How can a binder hold a surface where greasy side chains lie among flexible, charged arginines? That is the problem posed by this site on an HTH iclR-type domain-containing protein from a Gammaproteobacteria bacterium. All structures and binding outcomes here are computed rather than measured.

Target sequence: MSTLDRLMHKKRAIPANATFRLTQEGTEKLQDFGTDAKSRILSALETHGTCGVTEIAQASNLSRGKVERLLPALVASGYVQYRSPSTSGVEEE

Starting minibinder, 89 residues: DDLPFDLSEPGPLSLRMLSFFARLLERATRAAKRGDLAELRRIMRNILRFLKRMDDNEFYMYARHYFDNMPEEARRRFLAVAEEALDAQ

The predicted pose of the binder on its target:
């Protein structure tokens, strides 16, 4: 069984120390202004900068589960950048 | 090798490289859906080069969106081609 096959068959929680930030495209997307969950996540990241799932959930008034389900789509679309936990782990923010 | 940048150099992947990776995943998904195995094999080579440079969480953050939304038959083709390519390394 391949490494890729194992990864794609397991549901993975987002690491507790993972962080996310807006890209330029994400900042531009906010100009379309919406009240949906994805727009609230982008607004939270604009306001708080690079932050983790807990901070995003609090700022967006969404559950952690909802944020975790929506972040992959925002990352794949190029609106949000995932930051490696090793990089995030050395910086206090 | 159709990459507009060099993945052989060490260091973190740039946002431009990661955006290109997401587009590769999108193209691979479309090839898997229409059963175009030749195209899927060509794309998979580059996807696996990214896999070597990414930790599991980083790779999963990008791949999850496409894989979770892939029809079952397309998913089977994608995984079969990926296994094929990994075994050939």
């Amino acid at each position: 069984m391949s490494t890729l096959d194992r990864l794609m068959h397991k549901k993975r929680a987002i690491p507790a120390n993972a962080t996310f930030r807006l890209t330029q495209e994400g900042t531009e997307k906010l100009q379309d202004f919406g009240t949906d969950a994805k727009s609230r996540i982008l607004s939270a990241l604009e306001t708080h900068g690079t932050c983790g799932v807990t901070e995003i959930a609090q700022a967006s008034n969404l559950s952690r589960g909802k944020v975790e389900r929506l972040l992959p789509a925002l990352v794949a679309s190029g609106y949000v950048q995932y930051r490696s936990p090793s990089t995030s782990g050395v910086e206090e923010e | 090798d159709d990459l507009p940048f060099d993945l052989s150099e060490p260091g973190p992947l740039s946002l431009r490289m990661l955006s290109f990776f997401a587009r590769l995943l999108e193209r691979a998904t479309r090839a898997a859906k229409r059963g175009d195995l030749a195209e899927l094999r060509r794309i998979m080579r580059n996807i696996l080069r990214f896999l070597k440079r990414m930790d599991d969480n980083e790779f999963y953050m990008y791949a999850r969106h496409y894989f979770d939304n892939m029809p079952e038959e397309a998913r089977r083709r994608f995984l079969a081609v990926a296994e094929e390519a990994l075994d050939a390394q």

Each trial is compared with the reference, the best design so far. Target residues are labelled as such; all others belong to the binder.

## Trial 1: D56H+A63M

Q: In helix 3, D56 touches target L7 and forms a salt bridge with target R12, while A63 has no steady partner. Does D56H+A63M weaken binding?

A: No, predicted binding is stronger, and this becomes the reference. H56 makes no steady contact here, but M63 reaches target M8. Added nonpolar packing may outweigh the lost bridge, though neither swap is tested alone.

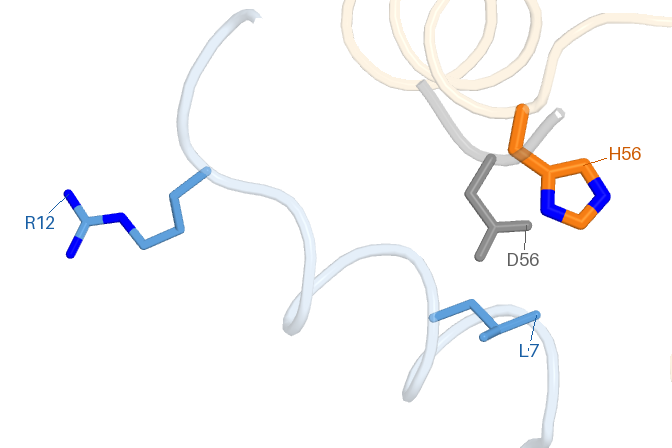
D56H near target L7 and R12, with the old side chain gray, the new orange and target residues blue. The close-ups each come from a single predicted structure, whose polar contacts are dashed; only those that persist from model to model count as bonds in the text.

## Trial 2: M61V+Y62V

Q: In helix 3, M61 nestles against target I14, F20, P72 and Y82, and Y62 against target V75 and A76. Does M61V+Y62V strengthen binding?

A: No, predicted binding is far weaker, with no reliable docking. Short, branched valines probably cannot reach across this hydrophobic patch.

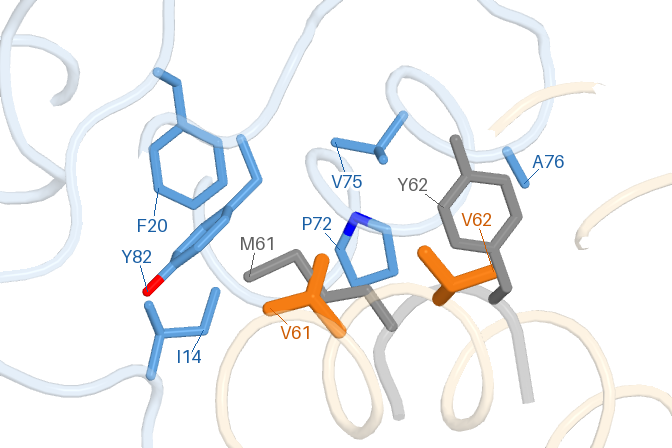
M61V+Y62V with target I14, F20, P72, V75, A76 and Y82.

## Trial 3: Y60S

Q: Y60, in helix 3, rests on target L7, M8 and K11. Is Y60S an upgrade or a downgrade?

A: A predicted upgrade, and the new reference. S60 hydrogen-bonds to the backbone of target M8, suggesting that a compact polar group fits better than a bulky ring.

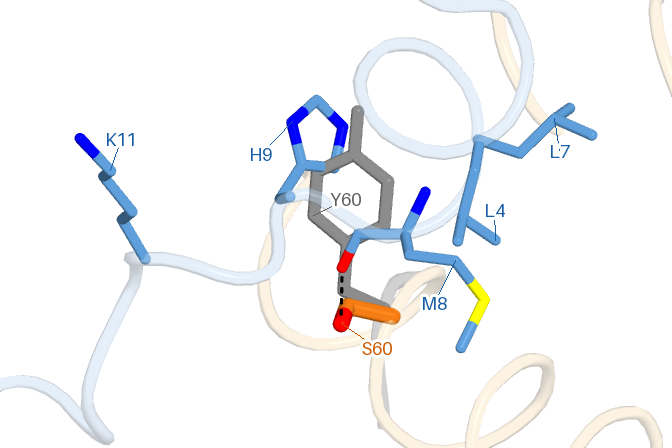
Y60S with target L7, M8 and K11.

## Trial 4: L15P

Q: L15, in helix 1, touches target T23 and Q81. Does binding get worse or better with L15P?

A: Neither, by prediction, so the reference stays. P15 loses those contacts and M61 leaves target I14, but N57, S60 and R64 gain hydrogen bonds to target H9, perhaps compensating.

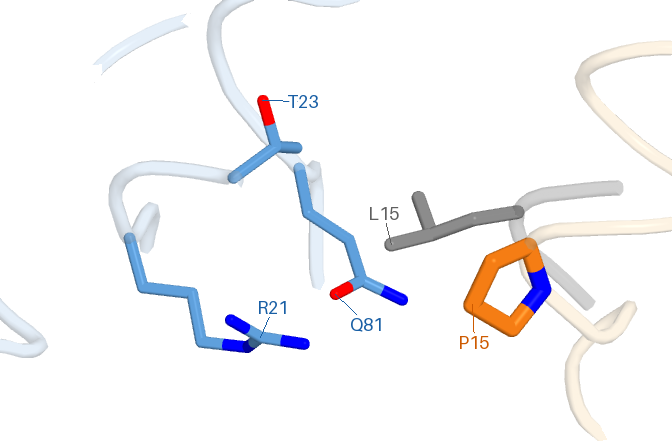
L15P with target R21, T23 and Q81.

## Trial 5: M61F+Y62I

Q: M61 meets target I14, F20, P72, V75 and Y82, while Y62 covers target V75 and A76. Does M61F+Y62I leave binding intact?

A: No, modelled binding is severely impaired, and no convincing complex emerges. Both replacements are hydrophobic, so shape seems to matter at one or both positions.

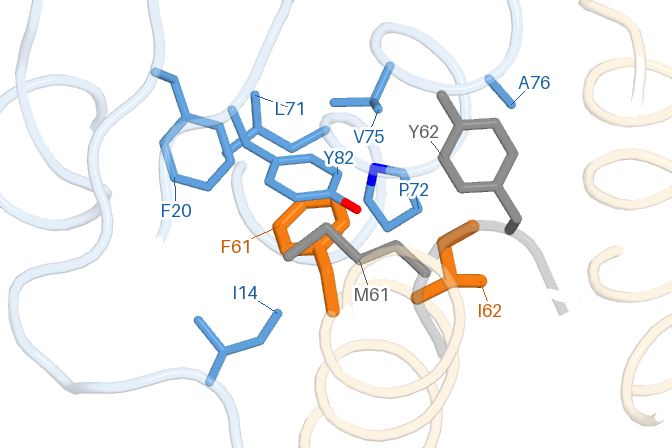
M61F+Y62I with target I14, F20, P72, V75, A76 and Y82.

## Trial 6: Y66S+D87E

Q: Y66 in helix 3 touches target A76, and D87 in helix 4 grazes target R6. With Y66S+D87E, is binding tightened or loosened?

A: Seemingly neither in the prediction, and the reference stands. Neither new residue has a steady partner, while L79 gains target M8. The old contacts appear dispensable.

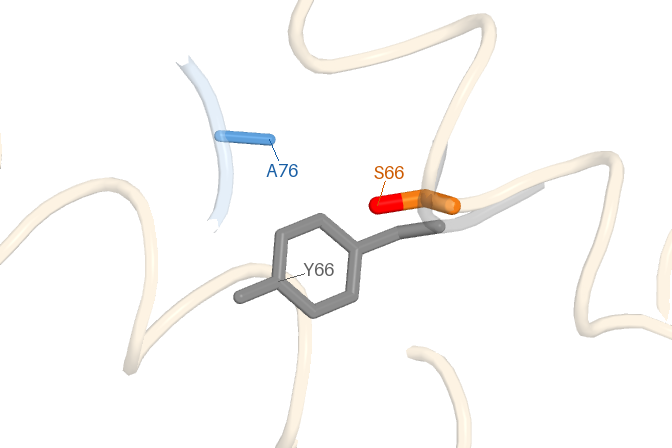
Y66S with target A76.

## Trial 7: H56D+M61W

Q: In the reference, H56 touches target H9, and M61 occupies the patch around target F20. Does H56D+M61W make a weaker binder?

A: Yes, far weaker by prediction, with no dependable placement. The starting design docks with D56, so suspicion falls on tryptophan's bulk, although the pairing prevents proof.

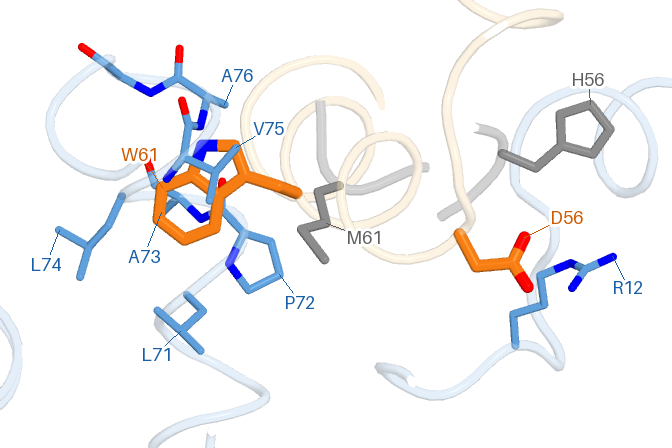
H56D+M61W laid onto the earlier design's pose, with target R12, L71, P72 and V75.

## Trial 8: F59V+Y62G

Q: F59, in helix 3, leans on target L7, and Y62 on target V75 and A76. Does F59V+Y62G strengthen binding?

A: No, computed binding falls sharply, and the binder's position becomes uncertain. Losing both rings probably strips away nonpolar packing, and glycine may also destabilize the helix.

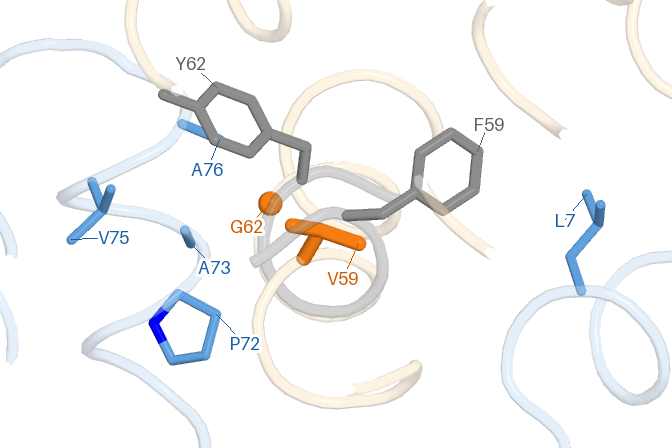
F59V+Y62G with target L7, V75 and A76.

## Trial 9: H65F

Q: H65, in helix 3, lies against target A73 and A76. Is H65F an upgrade or a downgrade?

A: A predicted downgrade, despite new hydrogen bonds elsewhere to target H9. F65 only brushes target P72 and A76, so the larger, nonpolar ring may sit poorly against this target helix.

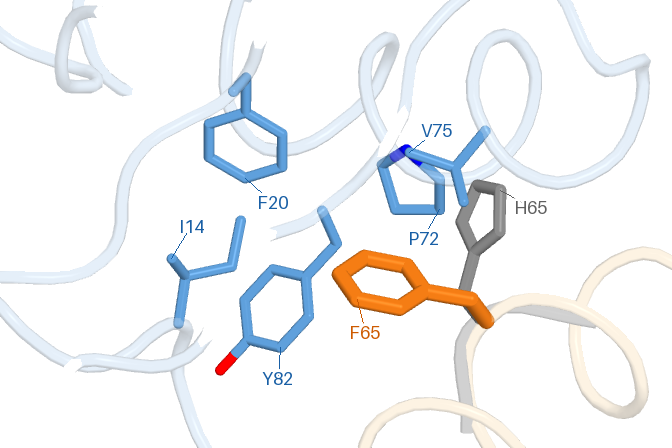
H65F, the old binder laid onto the new pose, with target I14, F20, P72, V75 and Y82.

## Trial 10: L15D

Q: L15 still contacts target T23 and Q81. Does binding get worse or better with L15D?

A: Much worse, the model predicts. D15 merely skims target R21 and Q81. Since proline gives up leucine's contacts without penalty, the likelier cost is a poorly paired charge at the interface.

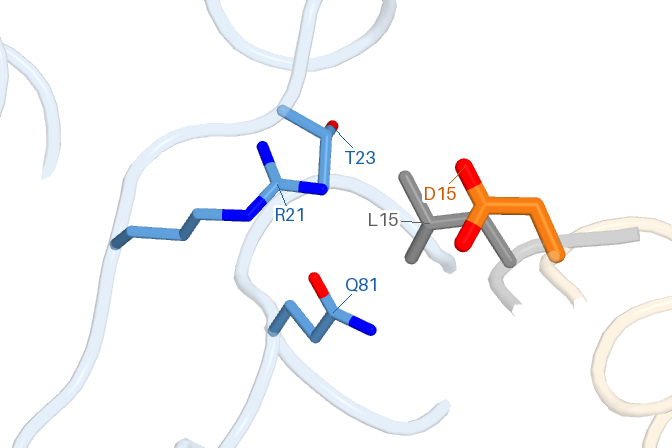
L15D with target R21, T23 and Q81.

## Trial 11: S60N+R64V

Q: S60 hydrogen-bonds to the backbone of target M8, while R64, a helical turn along, grazes target M8, R12 and P72. Does S60N+R64V leave binding intact?

A: No, predicted binding suffers badly. Both new residues touch target R12, and V64 also meets target P72, but M61 loses target V75. Valine's branching may suit neither the helix nor the local packing.

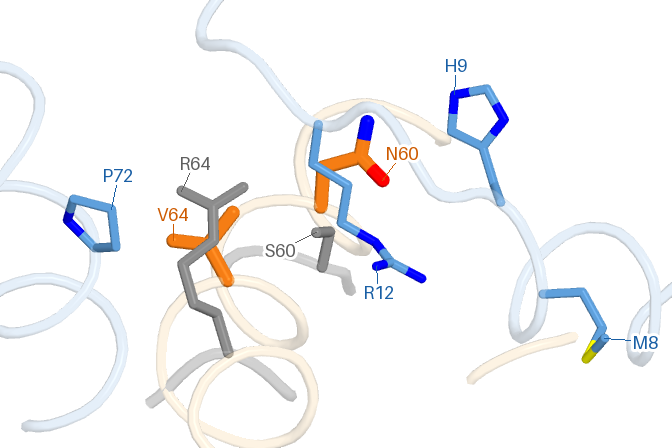
S60N+R64V with target M8, H9, R12 and P72.

## Trial 12: S60N+R64M

Q: Again S60 bonds to target M8, and R64 lightly touches target M8, R12 and P72. With S60N+R64M, is binding tightened or loosened?

A: Tightened, by prediction, and this becomes the reference. N60 hydrogen-bonds to target R12, while M64 spans target R12, A13, I14 and P72. Only position 64 differs from the previous trial, so methionine beats valine there, probably by reaching both the target's loop and its helix.

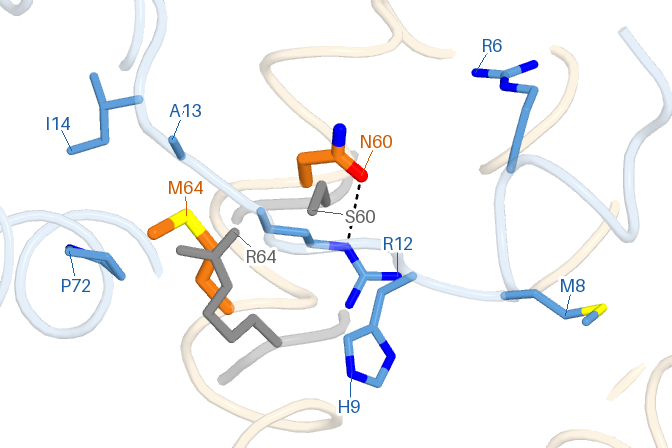
S60N+R64M with target R12, A13, I14 and P72.

## Trial 13: K52D+N60S

Q: K52, in helix 2, has no steady partner, and N60 hydrogen-bonds to target R12. Does K52D+N60S weaken binding?

A: Yes, greatly, according to the model. D52 just reaches target T3, and S60 keeps only a glancing contact with target R12. The lost hydrogen bond, the charge reversal or both may be responsible.

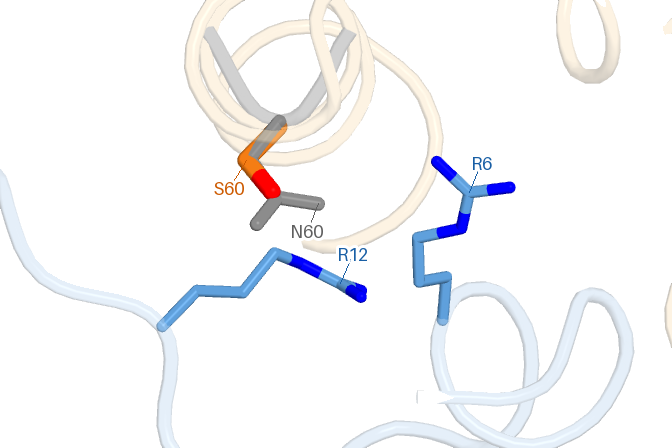
N60S with target R6 and R12.

## Trial 14: M54H

Q: M54, in the loop before helix 3, only brushes target R6. Does M54H strengthen binding?

A: No, predicted binding is far weaker, without a trustworthy docked structure. So faint a contact does not explain this; methionine may support the binder's own fold.

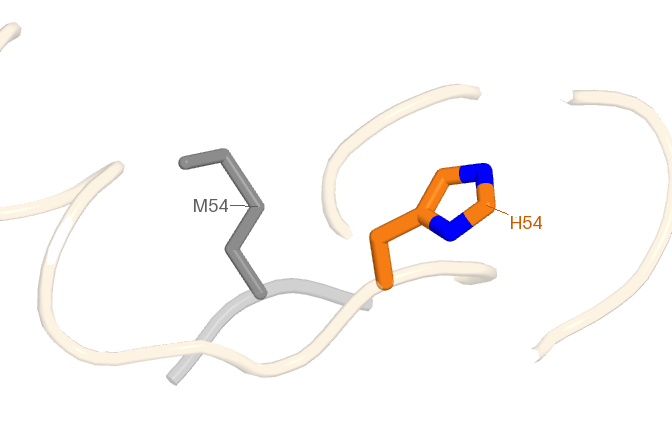
M54H laid onto the earlier design's pose, with no target residue close enough to draw.

## Trial 15: N57Y

Q: N57, early in helix 3, touches target P15 and Y82. Is N57Y an upgrade or a downgrade?

A: A large predicted downgrade. Y57 keeps both partners, while L86 loses target L4. These contacts hardly account for the size of the drop.

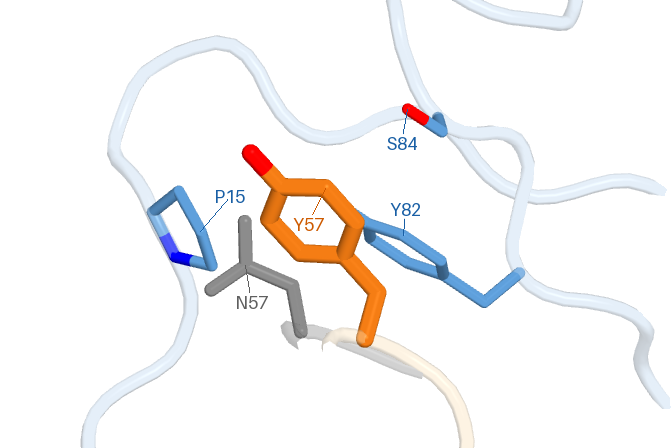
N57Y with target P15, Y82 and S84.

## Trial 16: A22M+L86Q

Q: A22 in helix 1 grazes target A76, and L86 in helix 4 presses against target T3 and L4. Does binding get worse or better with A22M+L86Q?

A: Far worse by prediction, with no credible binding arrangement. Crowding at 22 or lost hydrophobic packing at 86 could each contribute.

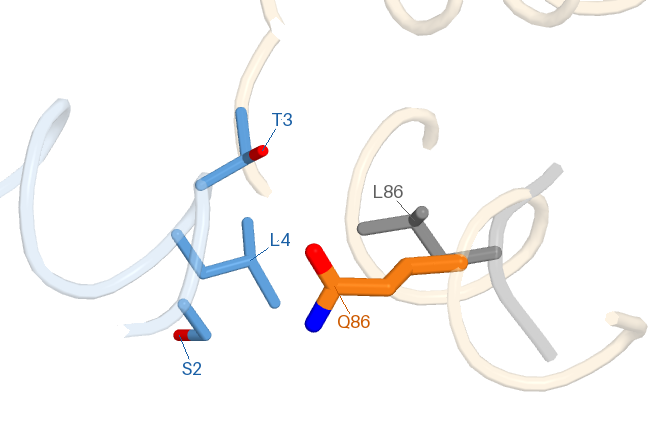
L86Q with target S2, T3 and L4.

## Trial 17: K52D+L86I

Q: K52 lacks a steady contact, and L86 meets target T3 and L4. Does K52D+L86I leave binding intact?

A: No, modelled binding is heavily impaired. I86 keeps both partners and D52 hydrogen-bonds to target T3, but L51 loses target R6 and M61 loses target Y82. Both variants carrying K52D fare badly, which makes that swap suspect without isolating it.

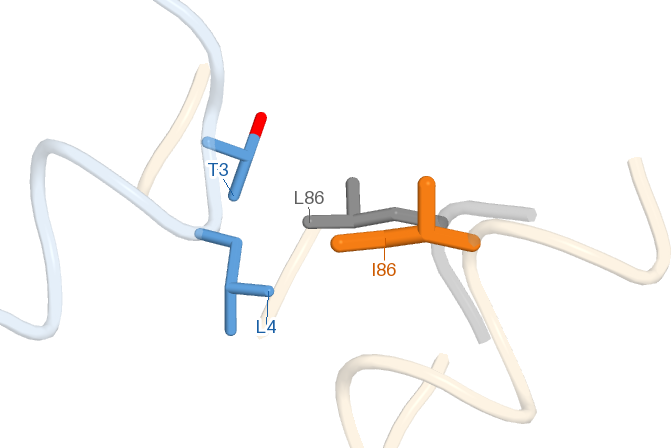
L86I with target T3 and L4.

## What the target wants

The best design comes from trial 12. It carries D56H+Y60N+A63M+R64M relative to the start and is predicted to bind far better, with a confidently modelled interface.

Final sequence: DDLPFDLSEPGPLSLRMLSFFARLLERATRAAKRGDLAELRRIMRNILRFLKRMDHNEFNMYMMHYFDNMPEEARRRFLAVAEEALDAQ

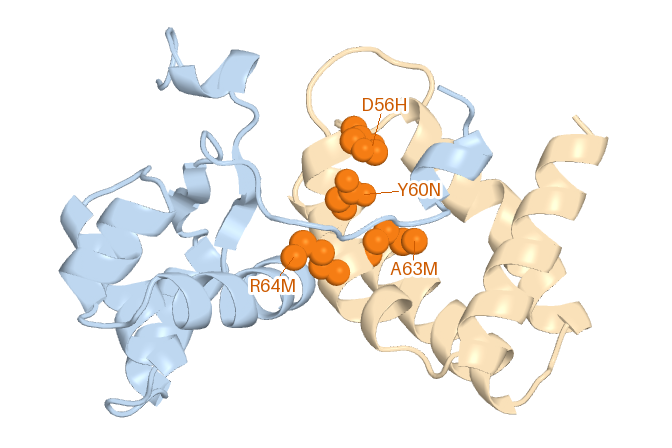
The final complex, target pale blue and binder pale orange, with side chains that differ from the start as orange spheres.

The predictions favor an interface carried by helix 3. Flexible methionines suit its center: M61 in the hydrophobic patch around target F20, V75 and Y82, and M64 between target I14 and P72. Aromatic F59 and Y62 and the compact ring of H65 flank them. Small polar residues suit 57 and 60, with N60 hydrogen-bonding to target R12, and H56 and M63 are favored as a pair. Beyond this helix, the predictions support keeping K52, M54 and L86, while Y66 appears replaceable.

They disfavor aspartate at 15, histidine at 54, tyrosine at 57, valine at 64 and phenylalanine at 65. The paired swaps also warn against reshaping 61 and 62, where hydrophobicity alone seems insufficient without the matching length and shape.